Side-Chain Changes in a Helical Minibinder against a Secreted Protein of Synechococcus

The target was a putative conserved secreted protein from an unclassified Synechococcus, possibly one domain of a longer chain. The binder was a minibinder of 87 residues.

Target sequence: MGWLVCAQPVCGFDREQVLEQMRQSRPADLQVLIERPAPVGTMSIGIYGVKPTPSNPDTRSYQLWEESASDLNVYFESVNCSTAKPVRVKRTQLVVYVRTLNPGGPITDVNREDHLVWWAACVPEVAGTDPATLRQKALDLGFSTLIPEQQEQFPALAR

Starting binder sequence: MEKVTKEDFEELKKFVKKARKEKLSKKEFLKELKEFQKKYPAFRFKSKQQRLLRKILINNLLNFVHSYPDADEDAFFDMLERFLLGR

Predicted starting complex, target first:
């Protein structure tokens, strides 16, 4: 019965309205770094608003844009771009992740996002380039390419 | 369903800035958000049709409220304004 099936009641309306609002809210300077099919629609990850932080010349801040057919999240993250401590700081509502990276080192499915983000924020001229191809660029910039990757995590509760 | 006006958005902006300055926990923020929504019904988004919008709004407000102090406030509110007002 069609009226009963109005139990599919607005997914088109609500979803379509939200998708249009997402498209309208995309920043003009959004750098899409990952875009792939998902079980529902497309998953996209990018960054925008990259700028140096006032308190630390090695650090840049940016917003992470994480979009799917059923969600949009904007996170506030930073990277350390120094040759001694290349780091991505990923902040969620409950946890701060500090991820030490090895620019120019091996890329896996696990670390690919972190490297794409780090390169786009720290070295914008190669934003979006496959990080697996950037060993020589990392050496030219002074990175050893031998940094052990690791993750530390801390509560975000001080906030 | 009421439409979010520019005046409504400015009140939301004040609320969020205050919550961030006061370093409200998630639980505290959600409690104060409910009081804010009583005063500003345009943000209630109570219907099933608006569940996705409500989820996205609340999660992104929390992401900003708990962000580091140097987070780009203007960039956040510019995006949020475009999202809510459709501009």
């Amino acid at each position: 019965m069609g009226w009963l099936v109005c139990a599919q009641p607005v997914c088109g309306f609500d979803r379509e309205q939200v998708l249009e609002q997402m498209r309208q809210s995309r920043p003009a300077d959004l750098q899409v770094l990952i875009e792939r099919p998902a079980p529902v629609g497309t998953m996209s990850i990018g960054i925008y608003g990259v700028k140096p932080t006032p308190s630390n010349p090695d650090t840049r801040s940016y917003q992470l844009w994480e979009e799917s057919a059923s969600d949009l999240n904007v996170y506030f993250e930073s990277v350390n771009c120094s040759t001694a401590k290349p780091v991505r700081v990923k902040r969620t509502q409950l946890v701060v992740y500090v991820r030490t990276l090895n620019p120019g080192g091996p890329i896996t499915d696990v670390n690919r996002e972190d490297h794409l983000v780090w390169w786009a924020a720290c070295v914008p001229e190669v934003a979006g380039t496959d990080p697996a191809t950037l060993r020589q660029k990392a050496l030219d910039l002074g990175f050893s390419t031998l940094i052990p990757e690791q993750q530390e995590q801390f509560p975000a509760l001080a906030r | 369903m009421e439409k979010v006006t520019k005046e409504d958005f400015e009140e939301l902006k004040k609320f969020v800035k205050k919550a961030r300055k006061e370093k409200l926990s998630k639980k505290e923020f959600l409690k104060e958000l409910k009081e804010f929504q009583k005063k500003y019904p345009a943000f209630r988004f109570k219907s099933k049709q608006q569940r996705l919008l409500r989820k996205i709004l609340i999660n992104n407000l929390l992401n900003f409220v708990h962000s580091y102090p140097d987070a780009d406030e203007d960039a956040f509110f510019d995006m949020l304004e475009r999202f809510l007002l459709g501009r």

The site on the target combined three surfaces. One was helical, running from Val10 to Ser25. The second was formed by strands and included Trp65, the stretch from Asp71 to Glu77, and Arg91. The third was made of loop residues such as Lys51, Ser70, Gln93 and Arg159. The binder covered the site mainly with its third and fourth helices. In helix 3, Asn60 and Asn63 used their side chains to hydrogen-bond to the backbone of the target's Leu72 and Val74, while Lys55 formed a salt bridge with the target's Asp71. In helix 4, Met79 lay against Ser25, Trp65 and Val74 of the target, and Arg82 hydrogen-bonded to the backbone of Ser25. All structures and all effects on binding were computed, and none was measured. In each trial, mutations were made in the best design so far, called the parent sequence.

1. Trial 1 carried the mutation Gln49 to Glu, in the binder loop before helix 3. The variant is expected to be a stronger binder, and it became the parent sequence. Gln49 had only grazed the target's Val10, Phe13 and Asp14, whereas Glu49 settled against Asp14. Placing one acidic side chain beside another is not an obvious advantage, so the contacts leave this gain unexplained.

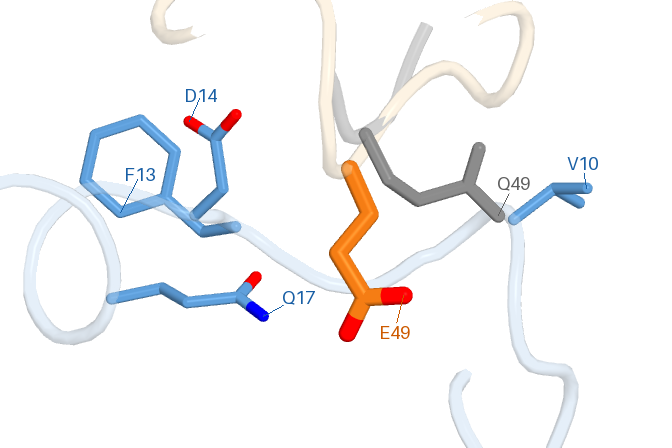
Close-up of Gln49 to Glu, with the old side chain in gray, the new one in orange and the target's Val10, Phe13, Asp14 and Gln17 in blue. Here and below, any dashes link polar atoms that lie close in one sampled model; the text counts only contacts that most of the models share.

2. In trial 2, two mutations were made together: Asn59 to Leu in helix 3 and Arg82 to Trp in helix 4. The pair is predicted to destabilize the complex by a large margin, and the parent sequence was retained. Asn59 had hydrogen-bonded through its backbone to the target's Gln93, and the side chain of Arg82 had bonded to the backbone of Ser25. The variant gave no pose reliable enough to show what replaced these contacts. Losing the polar, charged Arg82 may have contributed, but the two mutations cannot be separated.

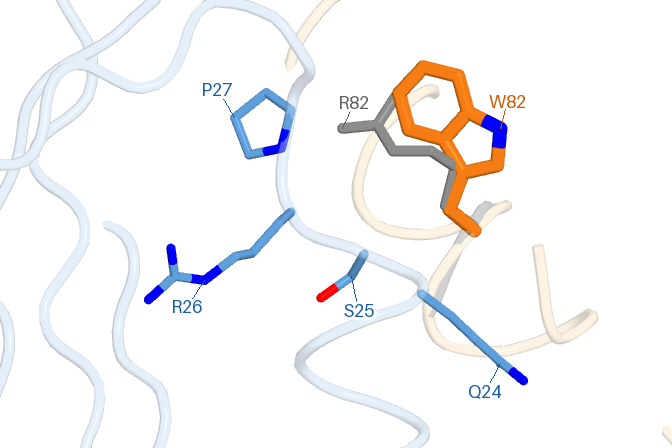
Close-up of Arg82 to Trp, laid onto the earlier design's pose, near the target's Gln24, Ser25, Arg26 and Pro27.

3. The mutation in trial 3 was His66 to Tyr, at the end of helix 3. It comes out ahead in the prediction, and Tyr66 was carried forward. His66 had rested on the target's Ala158, while Tyr66 lay against Gln93 and Arg159. The larger aromatic ring probably offered more contact surface. The gain came even though the backbone hydrogen bond from Asn59 to Gln93 was no longer seen.

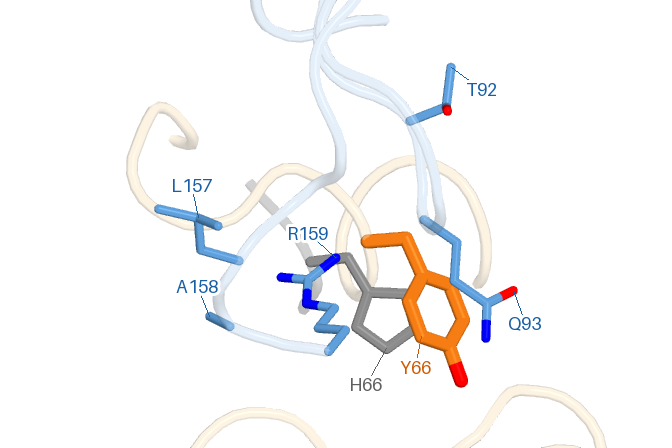
Close-up of His66 to Tyr, with the target's Thr92, Gln93, Leu157, Ala158 and Arg159.

4. Trial 4 tested Met79 to Arg, in helix 4. The variant falls far behind the parent sequence in the prediction, and Met79 stayed. Both side chains touched the target's Trp65 and Val74, so the neighbours alone do not account for the result. A likely reason is that a positive charge suits these largely nonpolar surroundings less well than methionine does. Contacts from Tyr66 to Gln93 and from Phe83 to Ser25 also disappeared.

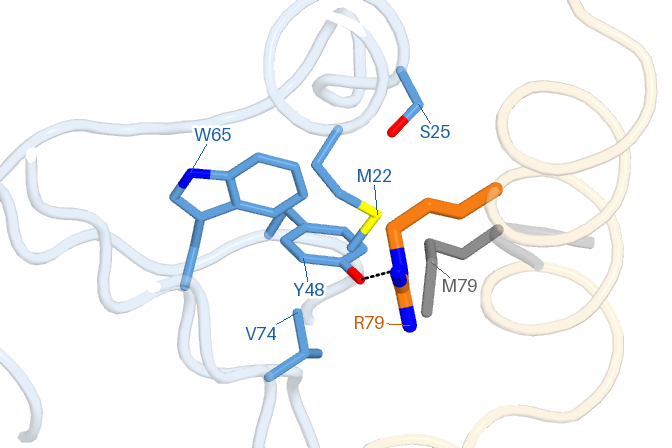
Close-up of Met79 to Arg, with the target's Met22, Ser25, Tyr48, Trp65 and Val74.

5. Trial 5 changed Gln50 to Ala, in the loop leading into helix 3. It is expected to be a much weaker binder, so the mutation was dropped. Gln50 had hydrogen-bonded through its backbone to the target's Asp14, and Ala50 kept no steady contact. Because alanine has a backbone too, the loss suggests that the loop had shifted. Contacts made by Leu52, Ile56 and Tyr66 with Ser70, Met22 and Arg159 were lost as well.

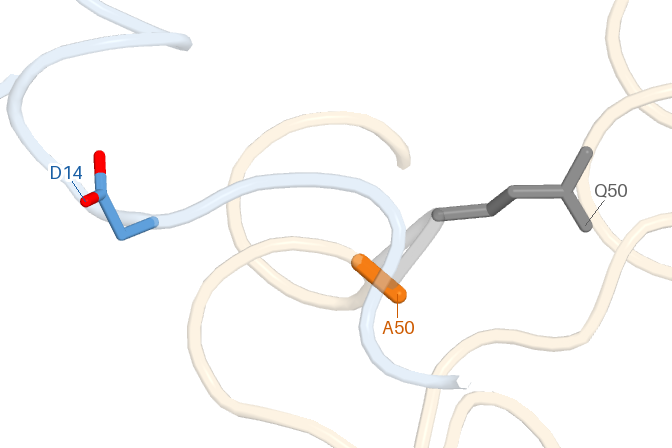
Close-up of Gln50 to Ala beside the target's Asp14.

6. In trial 6, Lys55 to His was introduced in helix 3. This variant strongly underperforms in silico, and Lys55 was kept. In the parent sequence, the lysine side chain hydrogen-bonded to the backbone of the target's Ser70, close to the acidic Asp71. No dependable pose was obtained with His55. Histidine is shorter and usually uncharged, which probably makes it a poorer partner for this acidic corner.

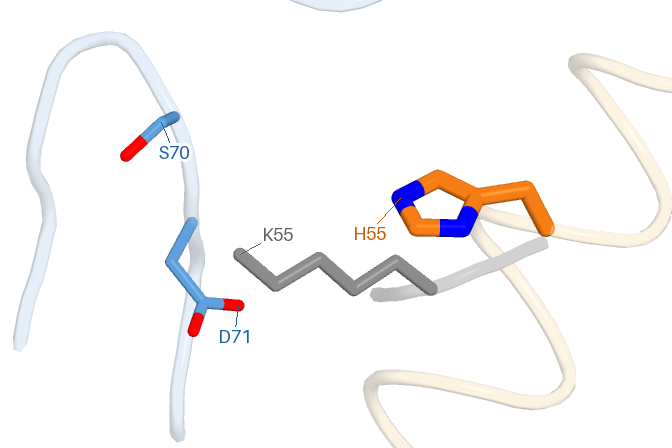
Close-up of Lys55 to His, laid onto the earlier design's pose, with the target's Ser70 and Asp71.

7. Trial 7 combined Asn60 to His with Val65 to Ala, both in helix 3. Together they are predicted to destabilize the complex severely, and neither was adopted. The side chain of Asn60 had bonded to the backbone of the target's Leu72 and Val74. His60 still lay against both residues, and against Met22, but without those hydrogen bonds. Residue 65 kept its backbone bond to Arg159 after the change. The lost polar pairing at position 60 may explain part of the result, although the trial does not isolate it.

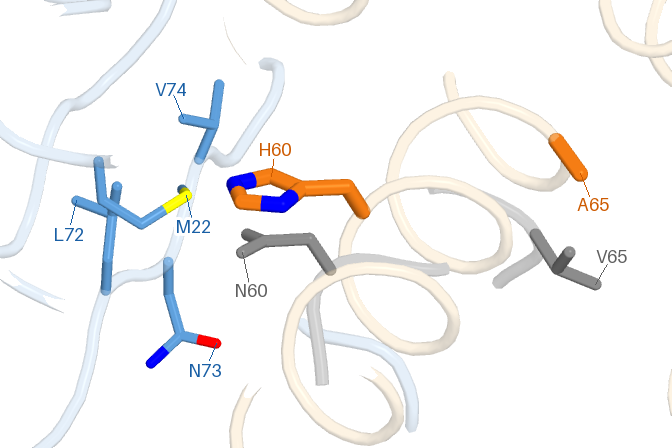
Close-up of Asn60 to His and Val65 to Ala, with the target's Met22, Leu72, Asn73 and Val74.

8. Trial 8 paired Glu49 to Gln, which restored the original loop residue, with Met79 to Phe in helix 4. The double mutant outperforms the parent sequence in silico and replaced it. Gln49 touched the target's Val10 as well as Asp14. Phe79 kept the contacts with Trp65 and Val74 and added Ser25 and Leu72. A broad aromatic ring plausibly suits this nonpolar patch, but the gain belongs to the pair. Backbone hydrogen bonds from Asn59 to Gln93 and from Arg82 to Gln24 also appeared.

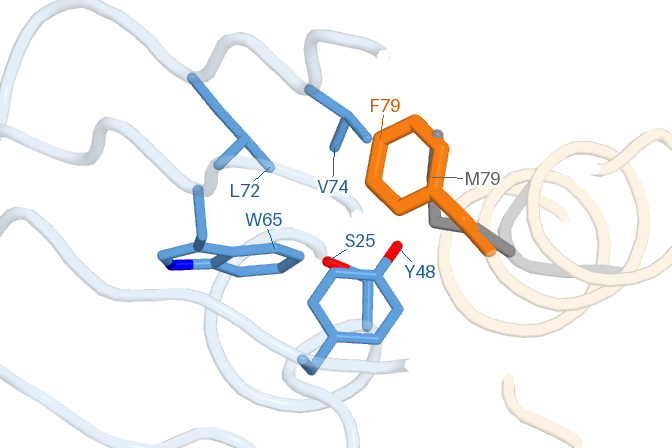
Close-up of Met79 to Phe, with the target's Ser25, Tyr48, Trp65, Leu72 and Val74.

9. The mutations in trial 9 were Gln49 to Glu and Asn63 to Ser, the latter in helix 3. The variant is expected to be a weaker binder, and the parent sequence stood. Asn63 had hydrogen-bonded to the target's Asn73 and Gln93 and to the backbone of Val74, and had lain against Tyr75. Ser63 kept only the bond to Val74, probably because its side chain is shorter. Glu49 lost contact with Val10, so the cost cannot be assigned to one position.

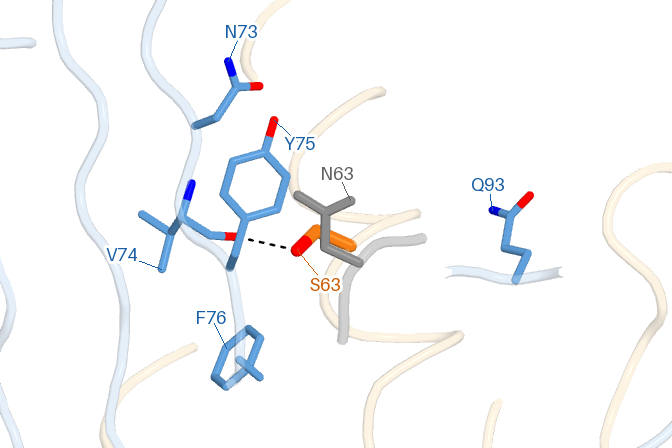
Close-up of Asn63 to Ser, with the target's Asn73, Val74, Tyr75, Phe76 and Gln93.

10. Trial 10 introduced Tyr68 to Asp, in the loop after helix 3. The prediction places it level with the parent sequence, which was therefore kept. Tyr68 had covered the target's Phe76 and Glu77 and hydrogen-bonded to the backbone of Glu77. Asp68 gave these up and lay against Arg91 instead. The attraction between opposite charges may have offset the lost contacts.

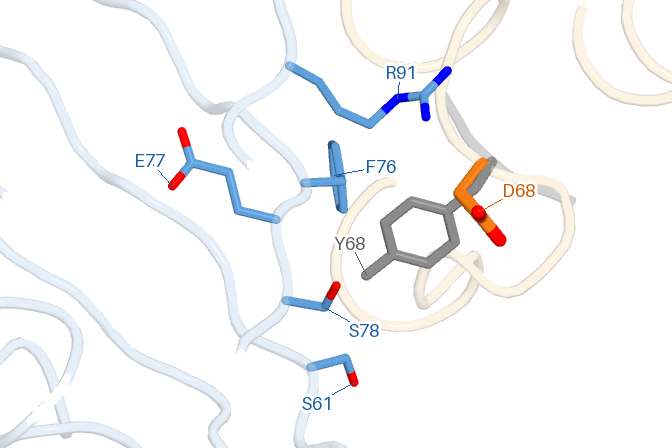
Close-up of Tyr68 to Asp, with the target's Ser61, Phe76, Glu77, Ser78 and Arg91.

11. In trial 11 the same residue was changed from Tyr68 to Phe. Again, no real difference in binding is predicted, and Tyr68 remained. Phe68 lost the contacts with Phe76 and Glu77, including the hydrogen bond, and moved onto the target's Val89 and Arg91. These new contacts may have compensated for the old ones.

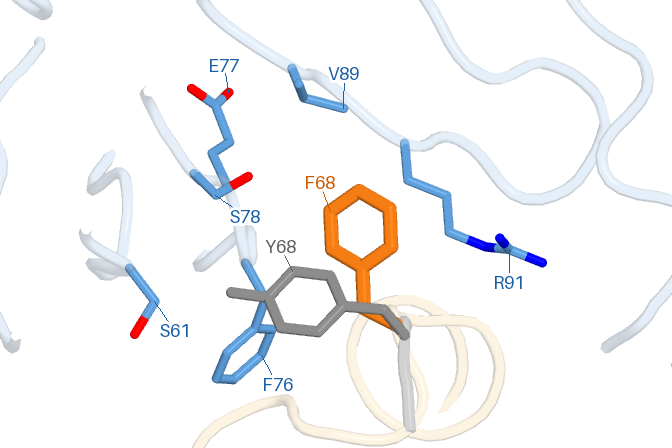
Close-up of Tyr68 to Phe, with the target's Ser61, Phe76, Glu77, Ser78, Val89 and Arg91.

12. Trial 12 changed Leu53 to Ile, in helix 3. The variant is expected to bind about as well as the parent sequence, and it was not carried forward. Leu53 had only brushed the target's Val18 and Gln21, while Ile53 rested more firmly on Val18. The two side chains are nonpolar and equal in size, which fits the small effect.

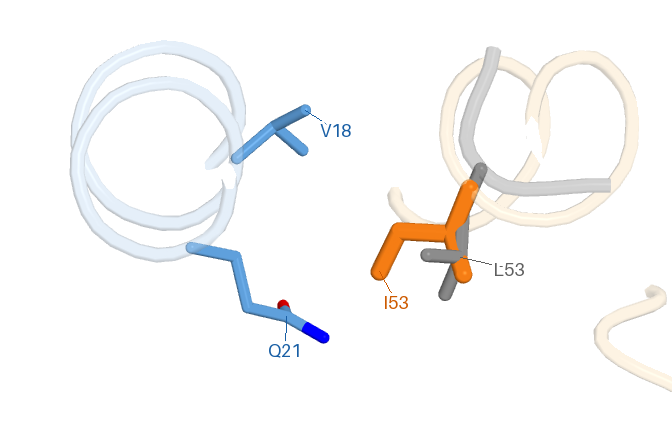
Close-up of Leu53 to Ile, with the target's Val18 and Gln21.

13. Trial 13 returned to the loop with Tyr68 to Glu. It neither outperforms nor underperforms the parent sequence to any clear degree in silico, and Tyr68 was retained. Glu68 formed a salt bridge with the target's Arg91 in place of the contacts with Phe76 and Glu77. One set of interactions seems to have been exchanged for another of similar value.

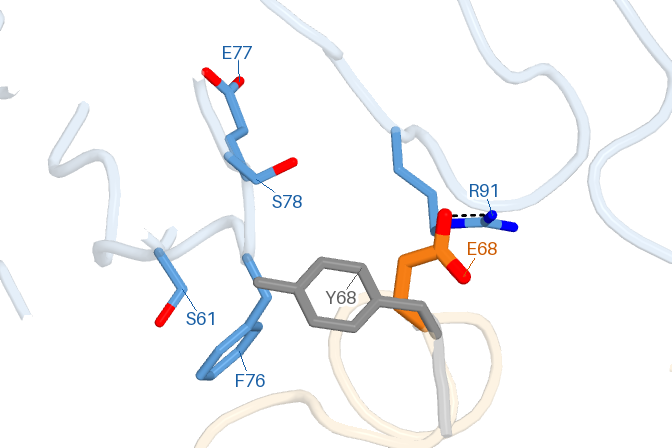
Close-up of Tyr68 to Glu, with the target's Ser61, Phe76, Glu77, Ser78 and Arg91.

14. Trial 14 joined Phe79 to Ile and Arg82 to Thr, both in helix 4. The pair comes out far behind in the prediction, and the parent sequence was left unchanged. Ile79 still touched the target's Ser25 and Trp65 but exchanged Leu72 and Val74 for Pro27 and Tyr48. Thr82 kept contact with Ser25 but lost the hydrogen bonds to Gln24 and Ser25. Both new side chains are smaller, which probably weakened the contact, though the share of each is unknown.

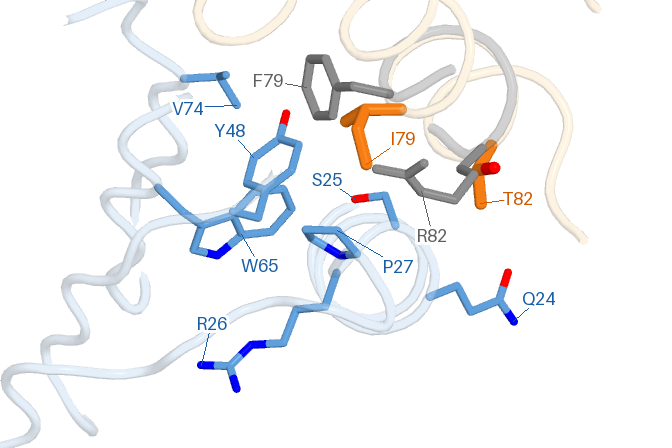
Close-up of Phe79 to Ile and Arg82 to Thr, with the target's Gln24, Ser25, Arg26, Pro27, Tyr48, Trp65 and Val74.

15. Trial 15 combined Ser25 to His, in an early loop of the binder, with Asn63 to Tyr in helix 3. The double mutant is predicted to destabilize the complex, and it was not adopted. His25 stayed against the target's Arg159 and gained a hydrogen bond to its backbone. Tyr63 touched more residues, from Tyr75 and Phe76 to Arg91, Thr92 and Gln93, but lost the hydrogen bonds of Asn63 to Asn73, Val74 and Gln93. That loss may have outweighed the added contact, although the mutations were not tested apart.

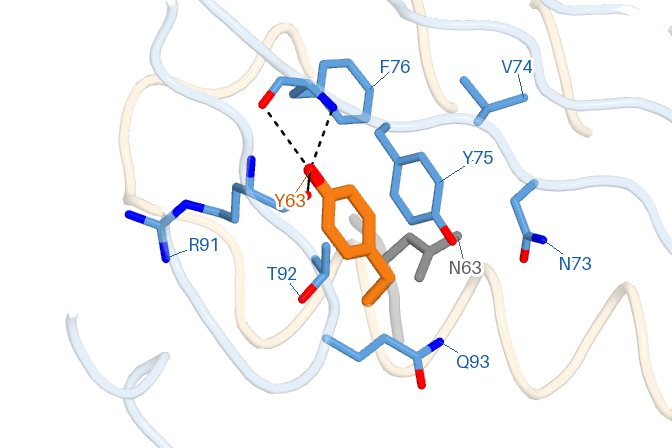
Close-up of Asn63 to Tyr, with the target's Asn73, Val74, Tyr75, Phe76, Arg91, Thr92 and Gln93.

The best design overall was the parent sequence established in trial 8. It differed from the starting binder at only two positions, Tyr66 and Phe79, because residue 49 had returned to Gln. It is expected to be a far stronger binder than the starting design.

Final binder sequence: MEKVTKEDFEELKKFVKKARKEKLSKKEFLKELKEFQKKYPAFRFKSKQQRLLRKILINNLLNFVYSYPDADEDAFFDFLERFLLGR

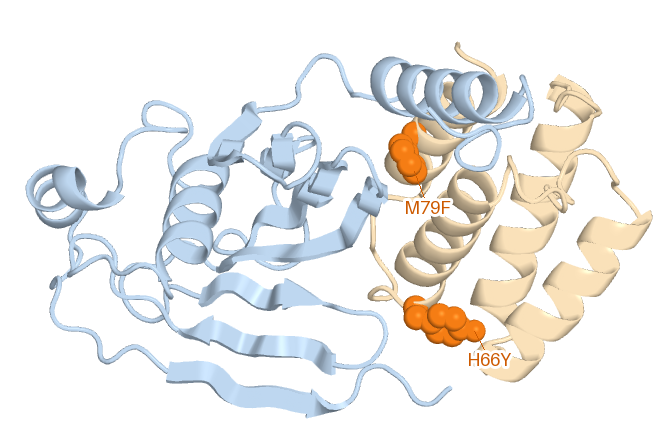
The whole final complex, with the target in pale blue, the binder in pale orange and the side chains that differ from the start shown as orange spheres.

Taken together, the predictions favor a binder that matches each part of this target with a different kind of side chain. Against Trp65, Leu72 and Val74, position 79 favored a large nonpolar residue. Phenylalanine was part of a gain, arginine was costly on its own, and isoleucine failed alongside a second change. Along the strand from Leu72 to Tyr75, asparagine was favored at positions 60 and 63, where its side chain could hydrogen-bond, although every replacement there was tested with another mutation. Near Ser70 and Asp71, position 55 favored lysine over histidine. At position 66, tyrosine was favored over histidine beside Gln93 and Arg159.

Arg82 is best kept near Ser25, with some doubt, since both replacements came in pairs. Gln50 should also be left in place, because alanine there was costly. Position 49 gave no settled preference between Gln and Glu. Position 68 tolerated tyrosine, phenylalanine and either acidic residue, and position 53 accepted leucine or isoleucine, so neither offered an evident route to improvement. The changes to avoid are a charge at position 79 and the loss of hydrogen-bonding side chains facing the strand, even when a bulkier residue would touch more of the target.